The target is the protease inhibitor Inh from Hyphomicrobiales, possibly a single domain of it. The site spans strands, loops and a helical stretch, mixing hydrophobic and charged side chains.

Target sequence: MRTARLPSDRSPCRFLMPLIVLAVFAGAPARAEEPLSSVIADGKPWEMIVVKRKASNILVFRPDGGGTISDSLVSINPTWRAAPGGICIRPRPEEAEKCLQLTRTKAGIEASQNGKTVWVLKR

Starting binder, a nanobody: QVQLQESGGGLVQAGGSLRLSCAASGSTSGILFMGWYRQAPGKEREFVAGIKSDGSINYADSVKGRFTISRDNDTVYLQMNSLKPEDTAVYYCAAISLSDDISELLQRYWGQGTQVTVSS

The two are predicted to dock like this:
Amino acid sequence: MRTARLPSDRSPCRFLMPLIVLAVFAGAPARAEEPLSSVIADGKPWEMIVVKRKASNILVFRPDGGGTISDSLVSINPTWRAAPGGICIRPRPEEAEKCLQLTRTKAGIEASQNGKTVWVLKR
Amino acid sequence: QVQLQESGGGLVQAGGSLRLSCAASGSTSGILFMGWYRQAPGKEREFVAGIKSDGSINYADSVKGRFTISRDNDTVYLQMNSLKPEDTAVYYCAAISLSDDISELLQRYWGQGTQVTVSS
């Protein structure tokens, strides 16, 4: 019933045009989405507001997974890792890891636990 | 989850000495700082001396050379020499600890205070 006579001969036009157009689209910066943990962990200081106490700390997280959180009296050297929609933080090597969800808002980056904002990061 | 108990206050003549103690109990492994503050009548509470978990020590300028802070396990001491009437105050032990609750991050604790009275 059926005749399959289609020659596979349109090759030259497909090779030249699609490769050039694909290369332009592949370079678009809008495809690179940066998770908020990476935005936070740029090695520069953030004002970290502890919402419950209205207290302010300085937070510095680095791309290598290290950092500091400090105030006028104390400093700790936490580690951090990215998590889905958030960040997990280990305050000291012997402490349990604690995870927070991250949301960008007008106030800055909000960190929440169980739907409740606990920190606000401002720059 | 940290309790602080002070002792060693009292009445002493100017030029004399006292040694304050502050014993910490409870969940003490997370303590990052222990120190002493004081409050004279009608004045704000002011820093006197502190020791961090890394062993670094700070003093208020008004007590340098006269007061010495030291730590033995979960007890801190304040040796107060060459006492002056101006040192008369309630002395409070303070601690700063990591909190189990990330929403707090740090927790501050205060003792009930011990009276130091320096008579001339």
């Amino acid at each position: 019933m059926r005749t399959a006579r289609l020659p596979s001969d349109r090759s030259p036009c497909r090779f030249l045009m699609p490769l050039i157009v694909l290369a332009v689209f592949a370079g678009a910066p809008a495809r690179a989405e940066e998770p908020l943990s990476s935005v936070i962990a740029d090695g520069k200081p953030w004002e970290m507001i502890v919402v419950k106490r209205k207290a302010s700390n300085i937070l510095v997280f680095r791309p290598d997974g290290g950092g500091t959180i400090s105030d006028s009296l104390v400093s700790i050297n936490p580690t951090w890792r990215a998590a889905p929609g958030g960040i997990c933080i280990r305050p000291r090597p012997e402490e349990a890891e604690k995870c927070l969800q991250l949301t960008r808002t007008k106030a800055g980056i909000e960190a929440s636990q169980n739907g409740k904002t606990v920190w606000v990061l401002k720059r | 989850q940290v309790q602080l108990q002070e002792s060693g206050g009292g009445l002493v003549q100017a030029g004399g000495s006292l040694r304050l103690s502050c014993a910490a109990s409870g969940s003490t492994s997370g303590i990052l700082f222990m120190g002493w503050y004081r409050q004279a009548p009608g004045k704000e509470r002011e820093f006197v001396a502190g020791i961090k978990s890394d062993g670094s020590i700070n003093y208020a300028d008004s007590v340098k050379g006269r007061f010495t802070i030291s730590r033995d396990n979960d007890t801190v001491y304040l040796q107060m020499n060459s006492l002056k009437p101006e040192d008369t105050a309630v002395y409070y032990c303070a601690a700063i600890s990591l909190s189990d609750d990330i929403s707090e991050l740090l927790q501050r604790y205060w003792g009930q205070g011990t009276q130091v009275t320096v008579s001339s």

Nothing here is measured: the structures are predicted, and each outcome comes from comparing the scores of those predicted interfaces. Each mutant is made from and judged against the reference, the best design so far. Numbering is sequential along each chain, not by an antibody scheme.

What happens with L to I at position 98 and S to F at position 103, both in CDR3?

Result: The mutant is inferior by the score. I98 keeps target I76 and R92 but loses P91 and E95, while F103 adds target Q113 to the existing V118 contact. Isoleucine's earlier branching may fit this loop less well, though either change could be responsible.

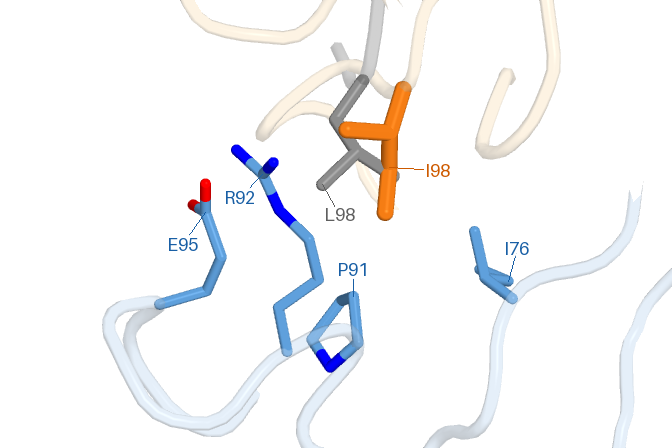
L to I at position 98 beside target I76, P91, R92 and E95, with the old side chain gray, the new orange and the target blue. Only one of the repeated predictions is pictured each time, with dashes for its possible hydrogen bonds; the text follows the consensus of the predictions, so the two can differ.

How about D to S at position 100 and E to D at position 104, also in CDR3?

Result: Far superior by the score, this becomes the reference. S100 only grazes target K98, giving up a backbone hydrogen bond, but removes a negative charge near target E95. The shorter acid at 104 moves its salt bridge from target K52 to R53, and binder D101 now pairs with target K52. Less repulsion and better charge pairing may both contribute.

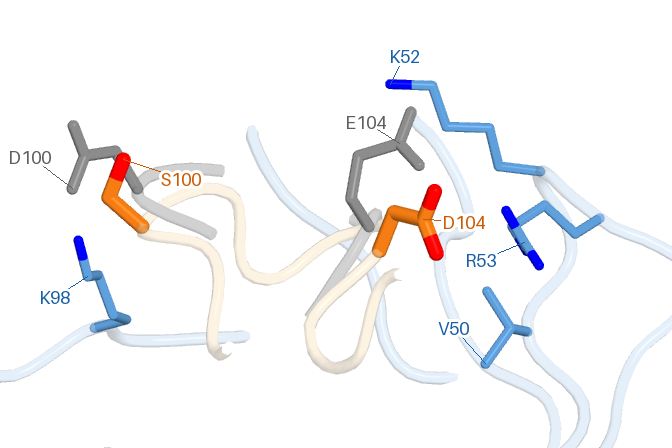
E to D at position 104 and D to S at position 100, with target K52, R53 and K98.

What follows from I to N at position 102 and L to P at position 106 in CDR3?

Result: By the score, the mutant is far inferior. I102 rests against target K98, L100 and W119, with a backbone hydrogen bond to W119; polar N102 loses all of this. P106 trades target S70 and V74 for I69 and I76, and may also constrain the loop.

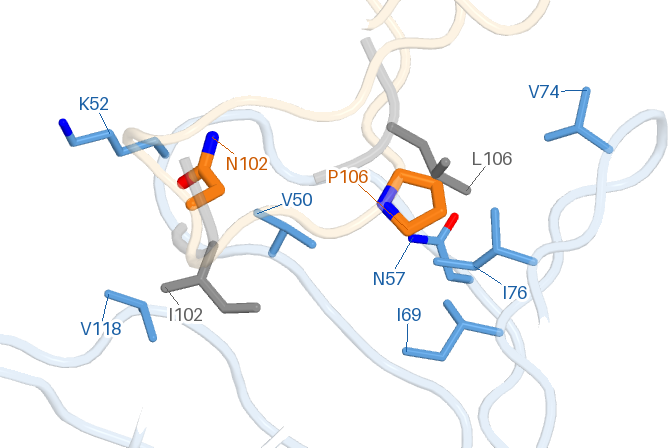
L to P at position 106 and I to N at position 102, with target K52, I69, I76 and V118.

Do F to M at position 33, in CDR1, and L to Q at position 98 matter?

Result: The score is about level, and the reference stays. Methionine preserves the ring's hydrophobic contact with target L73 and V74. Q98 keeps target R92 and exchanges P91 for I76, suggesting some latitude here.

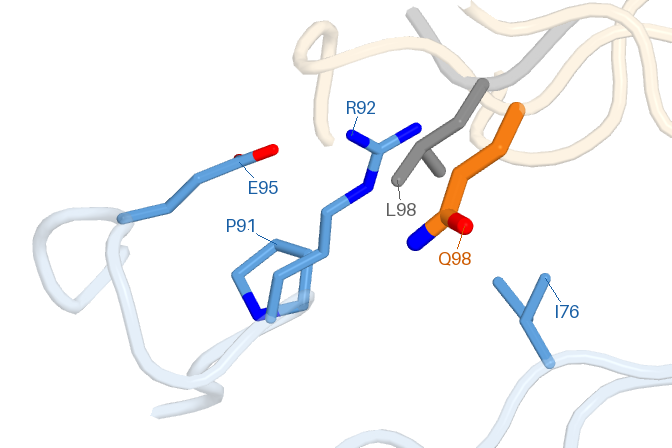
L to Q at position 98, with target I76, P91 and R92.

And L to F at position 32, in CDR1, with L to P at position 98?

Result: This pair is far inferior by the score. F32 holds target V74 but loses I76, and P98 holds target R92 but loses P91. Both give up nonpolar contact, a plausible cause.

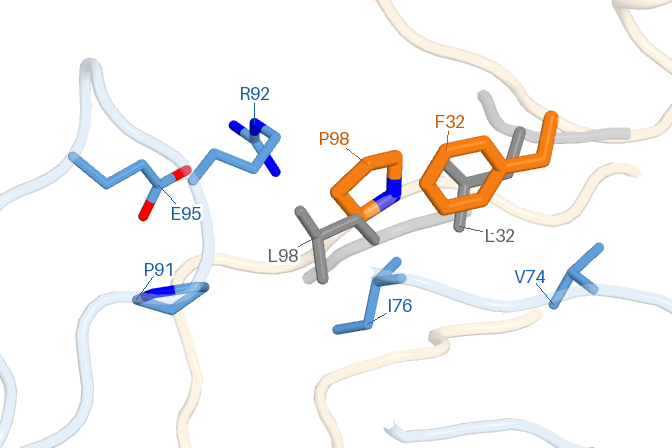
L to P at position 98 and L to F at position 32, with target V74, I76, P91 and R92.

What of I to L at position 102 with S to R at position 103?

Result: The score rates it far inferior. Leucine retains isoleucine's partners, so those contacts explain little. R103 still meets target V118 but also lies against target K52, whose salt bridge to binder D101 disappears. The added positive charge may disturb that pairing.

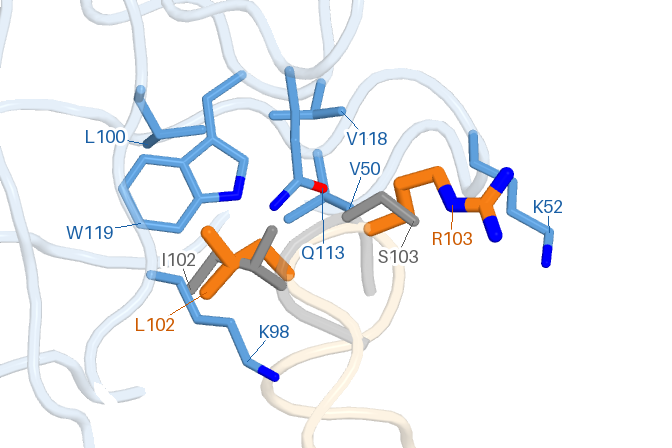
I to L at position 102 and S to R at position 103, with target K52, K98, V118 and W119.

How do S to R at position 100 and R to I at position 108, in CDR3, fare?

Result: They are inferior by the score. I108 cannot replace arginine's salt bridge to target D71 and finds no stable partner, which may account for the decline. R100 merely brushes target E95 and K98.

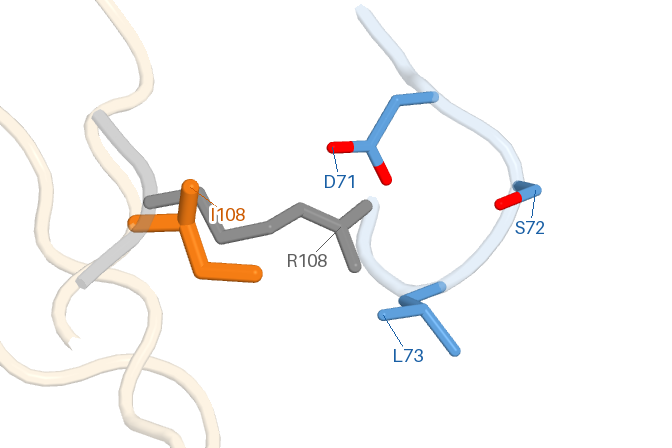
R to I at position 108, with target D71, S72 and L73.

What comes of I to H at position 102 and L to R at position 106?

Result: The mutant is far inferior by the score. It cannot be placed reliably on the target, so its contacts are unknown. The old side chains touch hydrophobic groups, including target W119 and V74, which presumably suit polar or charged replacements poorly.

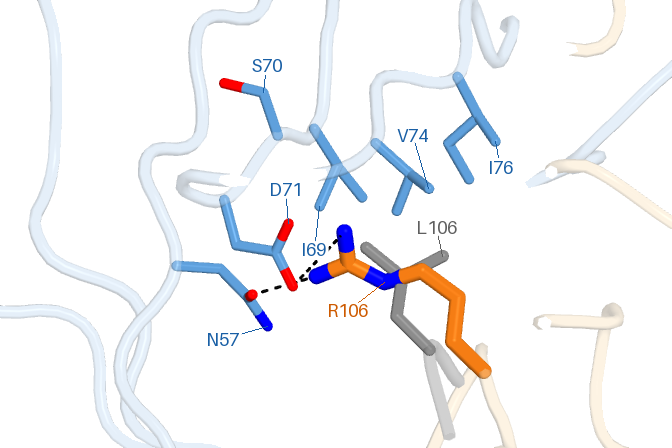
L to R at position 106, with target I69, S70 and V74.

What about K to R at position 52, in the binder's CDR2, with L to Q at position 106?

Result: By the score, this is far inferior. R52 preserves the hydrogen bond to the backbone of target L73. Q106 keeps target V74 but loses S70, and an amide may be costly to bury there.

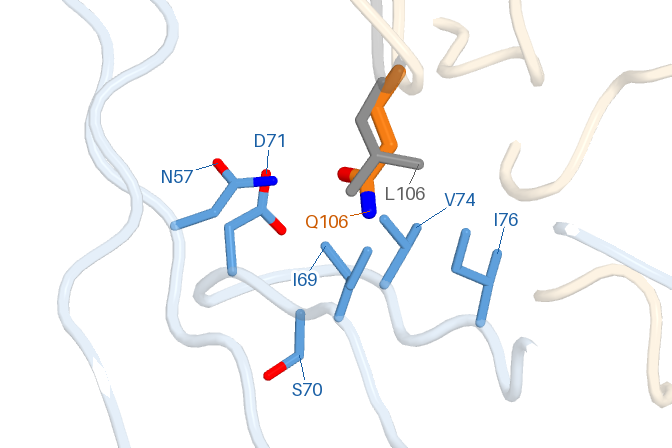
L to Q at position 106, with target S70 and V74.

Where do L to I at position 105 and L to H at position 106, neighbours in CDR3, lead?

Result: They give a mutant far inferior by the score. The binder shifts: I105 leaves target P91 and adds N57, I69, S70 and V74, while H106 hydrogen-bonds to target D71. Meanwhile binder L32 loses target I76, and binder F33 loses target V74. The new contacts apparently fail to compensate.

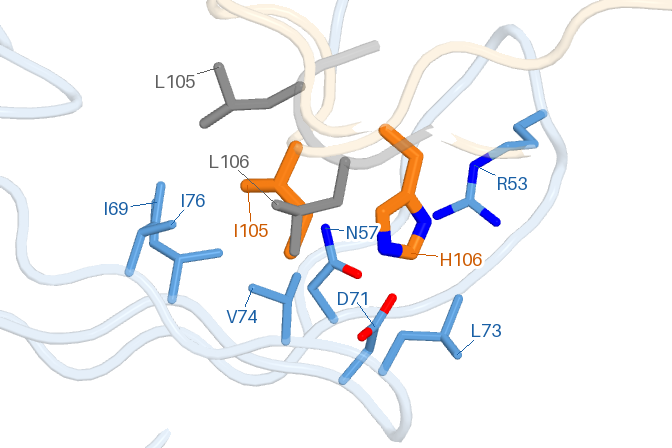
L to I at position 105 and L to H at position 106, with target I69, D71 and V74.

What do L to K at position 98 and D to E at position 101 do in CDR3?

Result: The pair is inferior by the score. E101 maintains the salt bridge to target K52. K98 loses target P91 and brings a positive charge close to target R92, so repulsion is a likely contributor.

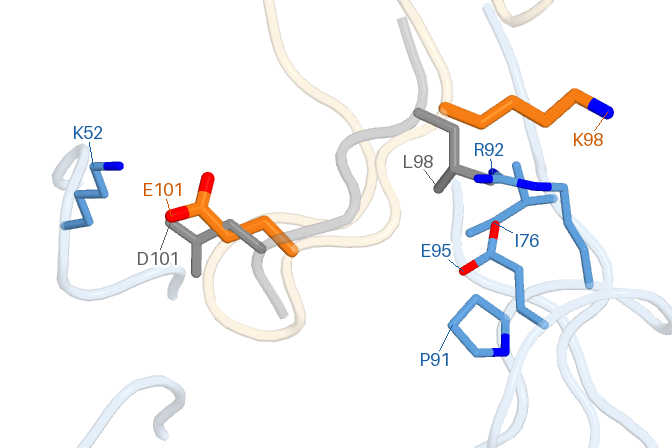
L to K at position 98 and D to E at position 101, with target K52, P91 and R92.

How does the binder take S to E at position 100 and I to Q at position 102?

Result: It is far inferior by the score. E100, like serine, scarcely reaches target K98. Q102 abandons target K98, L100 and W119 for Q113 and loses the backbone hydrogen bond, again suggesting that this spot needs a hydrophobic anchor.

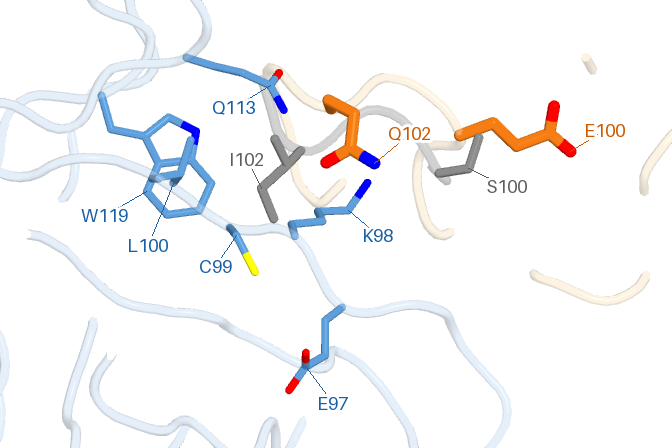
I to Q at position 102 and S to E at position 100, with target K98, Q113 and W119.

What happens with I to L at position 96, in CDR3, and L to Y at position 106?

Result: The score marks this far inferior. L96 keeps target L73 and V74, while Y106 keeps target V74 but loses S70. Binder K52 loses its hydrogen bond and binder D101 its salt bridge, so a poor local fit may unsettle the wider interface.

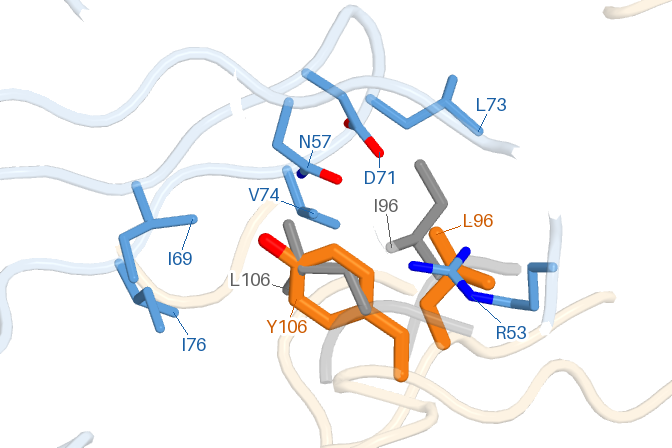
L to Y at position 106 and I to L at position 96, with target L73 and V74.

And L to P at position 32 with S to L at position 100?

Result: This mutant is far inferior by the score. P32 retains target I76 but loses V74, and binder F33, K52 and I96 all lose contacts with target L73. The new leucine hardly meets target K98. Proline may be distorting CDR1.

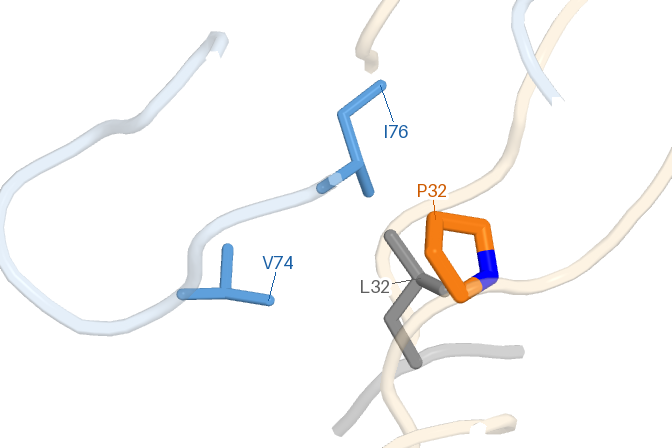
L to P at position 32, with target V74 and I76.

What about G to R at position 30, in CDR1, with L to F at position 106?

Result: The mutant is superior by the score and becomes the reference. F106 keeps target S70 and V74 and extends over N57, I69 and I76. R30, where glycine only skims target R92, forms a salt bridge with target E95 despite R92's nearby positive charge. A ring without polar groups may suit this patch, though the gain could come from either change.

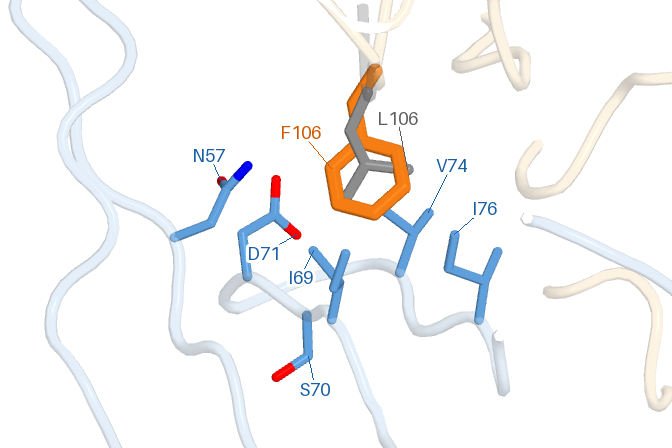
L to F at position 106, with target N57, I69, S70, V74 and I76.

How do I to V at position 96 and L to F at position 98 compare?

Result: They roughly tie with the reference by the score and are not kept. The smaller V96 holds target V74 but loses L73, while F98 adds target P91 to I76, R92 and E95. The effects may cancel, or both may be small.

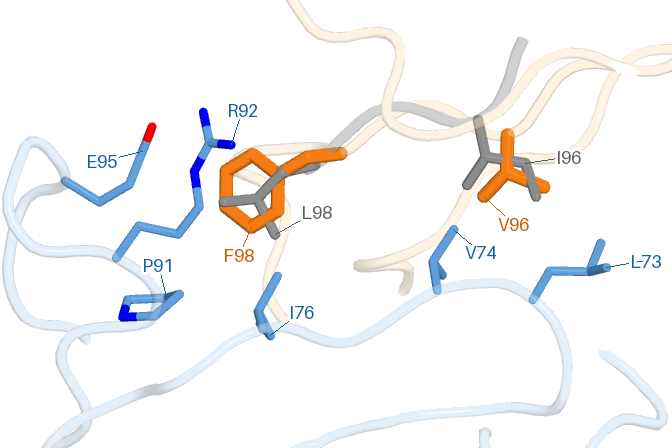
L to F at position 98 and I to V at position 96, with target L73, V74, P91 and R92.

What follows from F to L at position 33 and, in CDR2, N to L at position 58?

Result: Superior by the score, both changes pass into the reference. Position 33 switches from target L73 to V74, and L58 lightly touches target L73 where asparagine has no lasting contact. Binder F47 now leans on target L73, and binder K52 regains its hydrogen bond to that residue's backbone. The benefit may lie in this rearrangement.

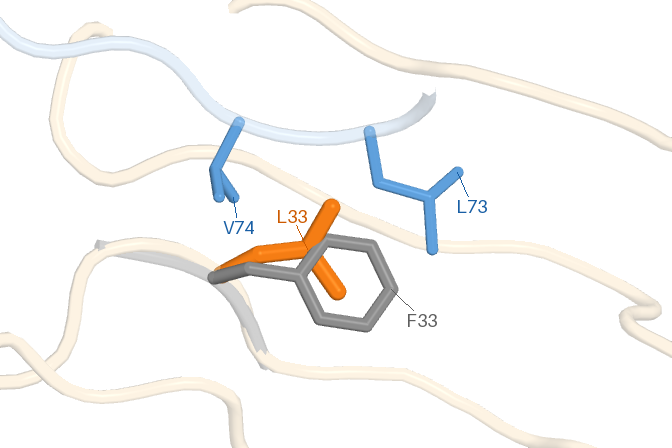
F to L at position 33, with target L73 and V74.

What do L to V at position 32 and S to L at position 103 bring?

Result: By the score, the mutant is far inferior. V32 keeps target V74 but loses I76. L103 reaches beyond target V118 to L100, Q113 and W119, taking over the backbone hydrogen bond to W119 from binder I102. Displacing I102 may cost more than the new contacts return.

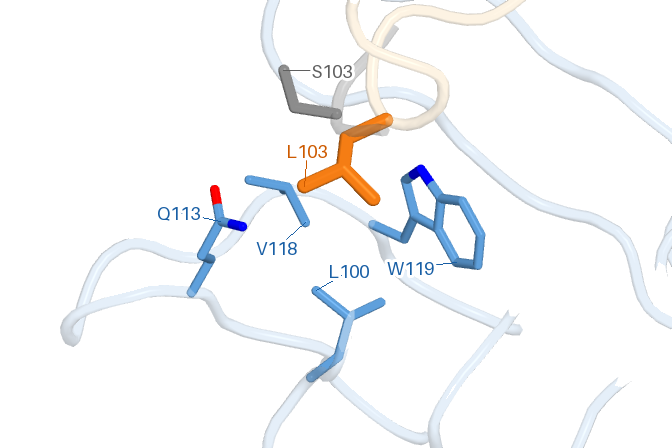
S to L at position 103, with target L100, Q113, V118 and W119.

The best design overall carries binder R30, L33, L58, S100, D104 and F106. It is far superior to the start by the score, and its interface is predicted with confidence.

Final sequence: QVQLQESGGGLVQAGGSLRLSCAASGSTSRILLMGWYRQAPGKEREFVAGIKSDGSILYADSVKGRFTISRDNDTVYLQMNSLKPEDTAVYYCAAISLSSDISDLFQRYWGQGTQVTVSS

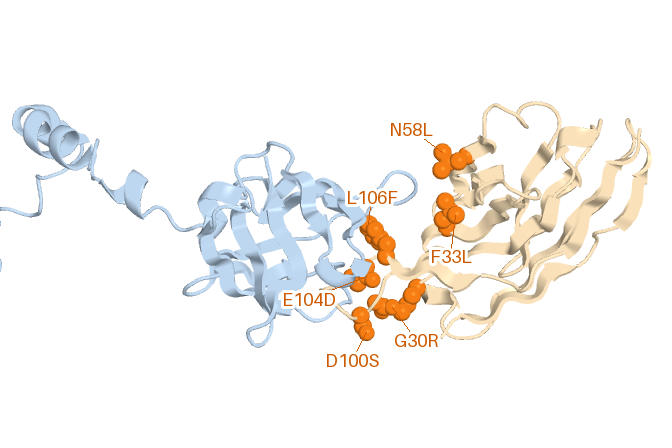
The final complex, with the target pale blue, the binder pale orange and side chains that differ from the start as orange spheres.

What, then, does this target want? Changes come in pairs, so lessons about single positions are inferences. The predictions favor a hydrophobic core: isoleucine at binder position 102 against target K98 and W119, phenylalanine at 106 over target I69, V74 and I76, and leucine at 32 on target V74 and I76. Binder L33, F47 and I96 cover the target's L73 and V74, while position 98 tolerates leucine, glutamine or phenylalanine.

Around that core they favor matched charges, with binder D104 at target R53, binder R108 at target D71 and binder R30 at target E95, plus small, neutral serines at binder positions 100 and 103. They disfavor replacing binder L32 or I102, even with other hydrophobic residues; proline or polar groups at 106, tyrosine included; bulky side chains at 103; and lysine, proline or isoleucine at 98.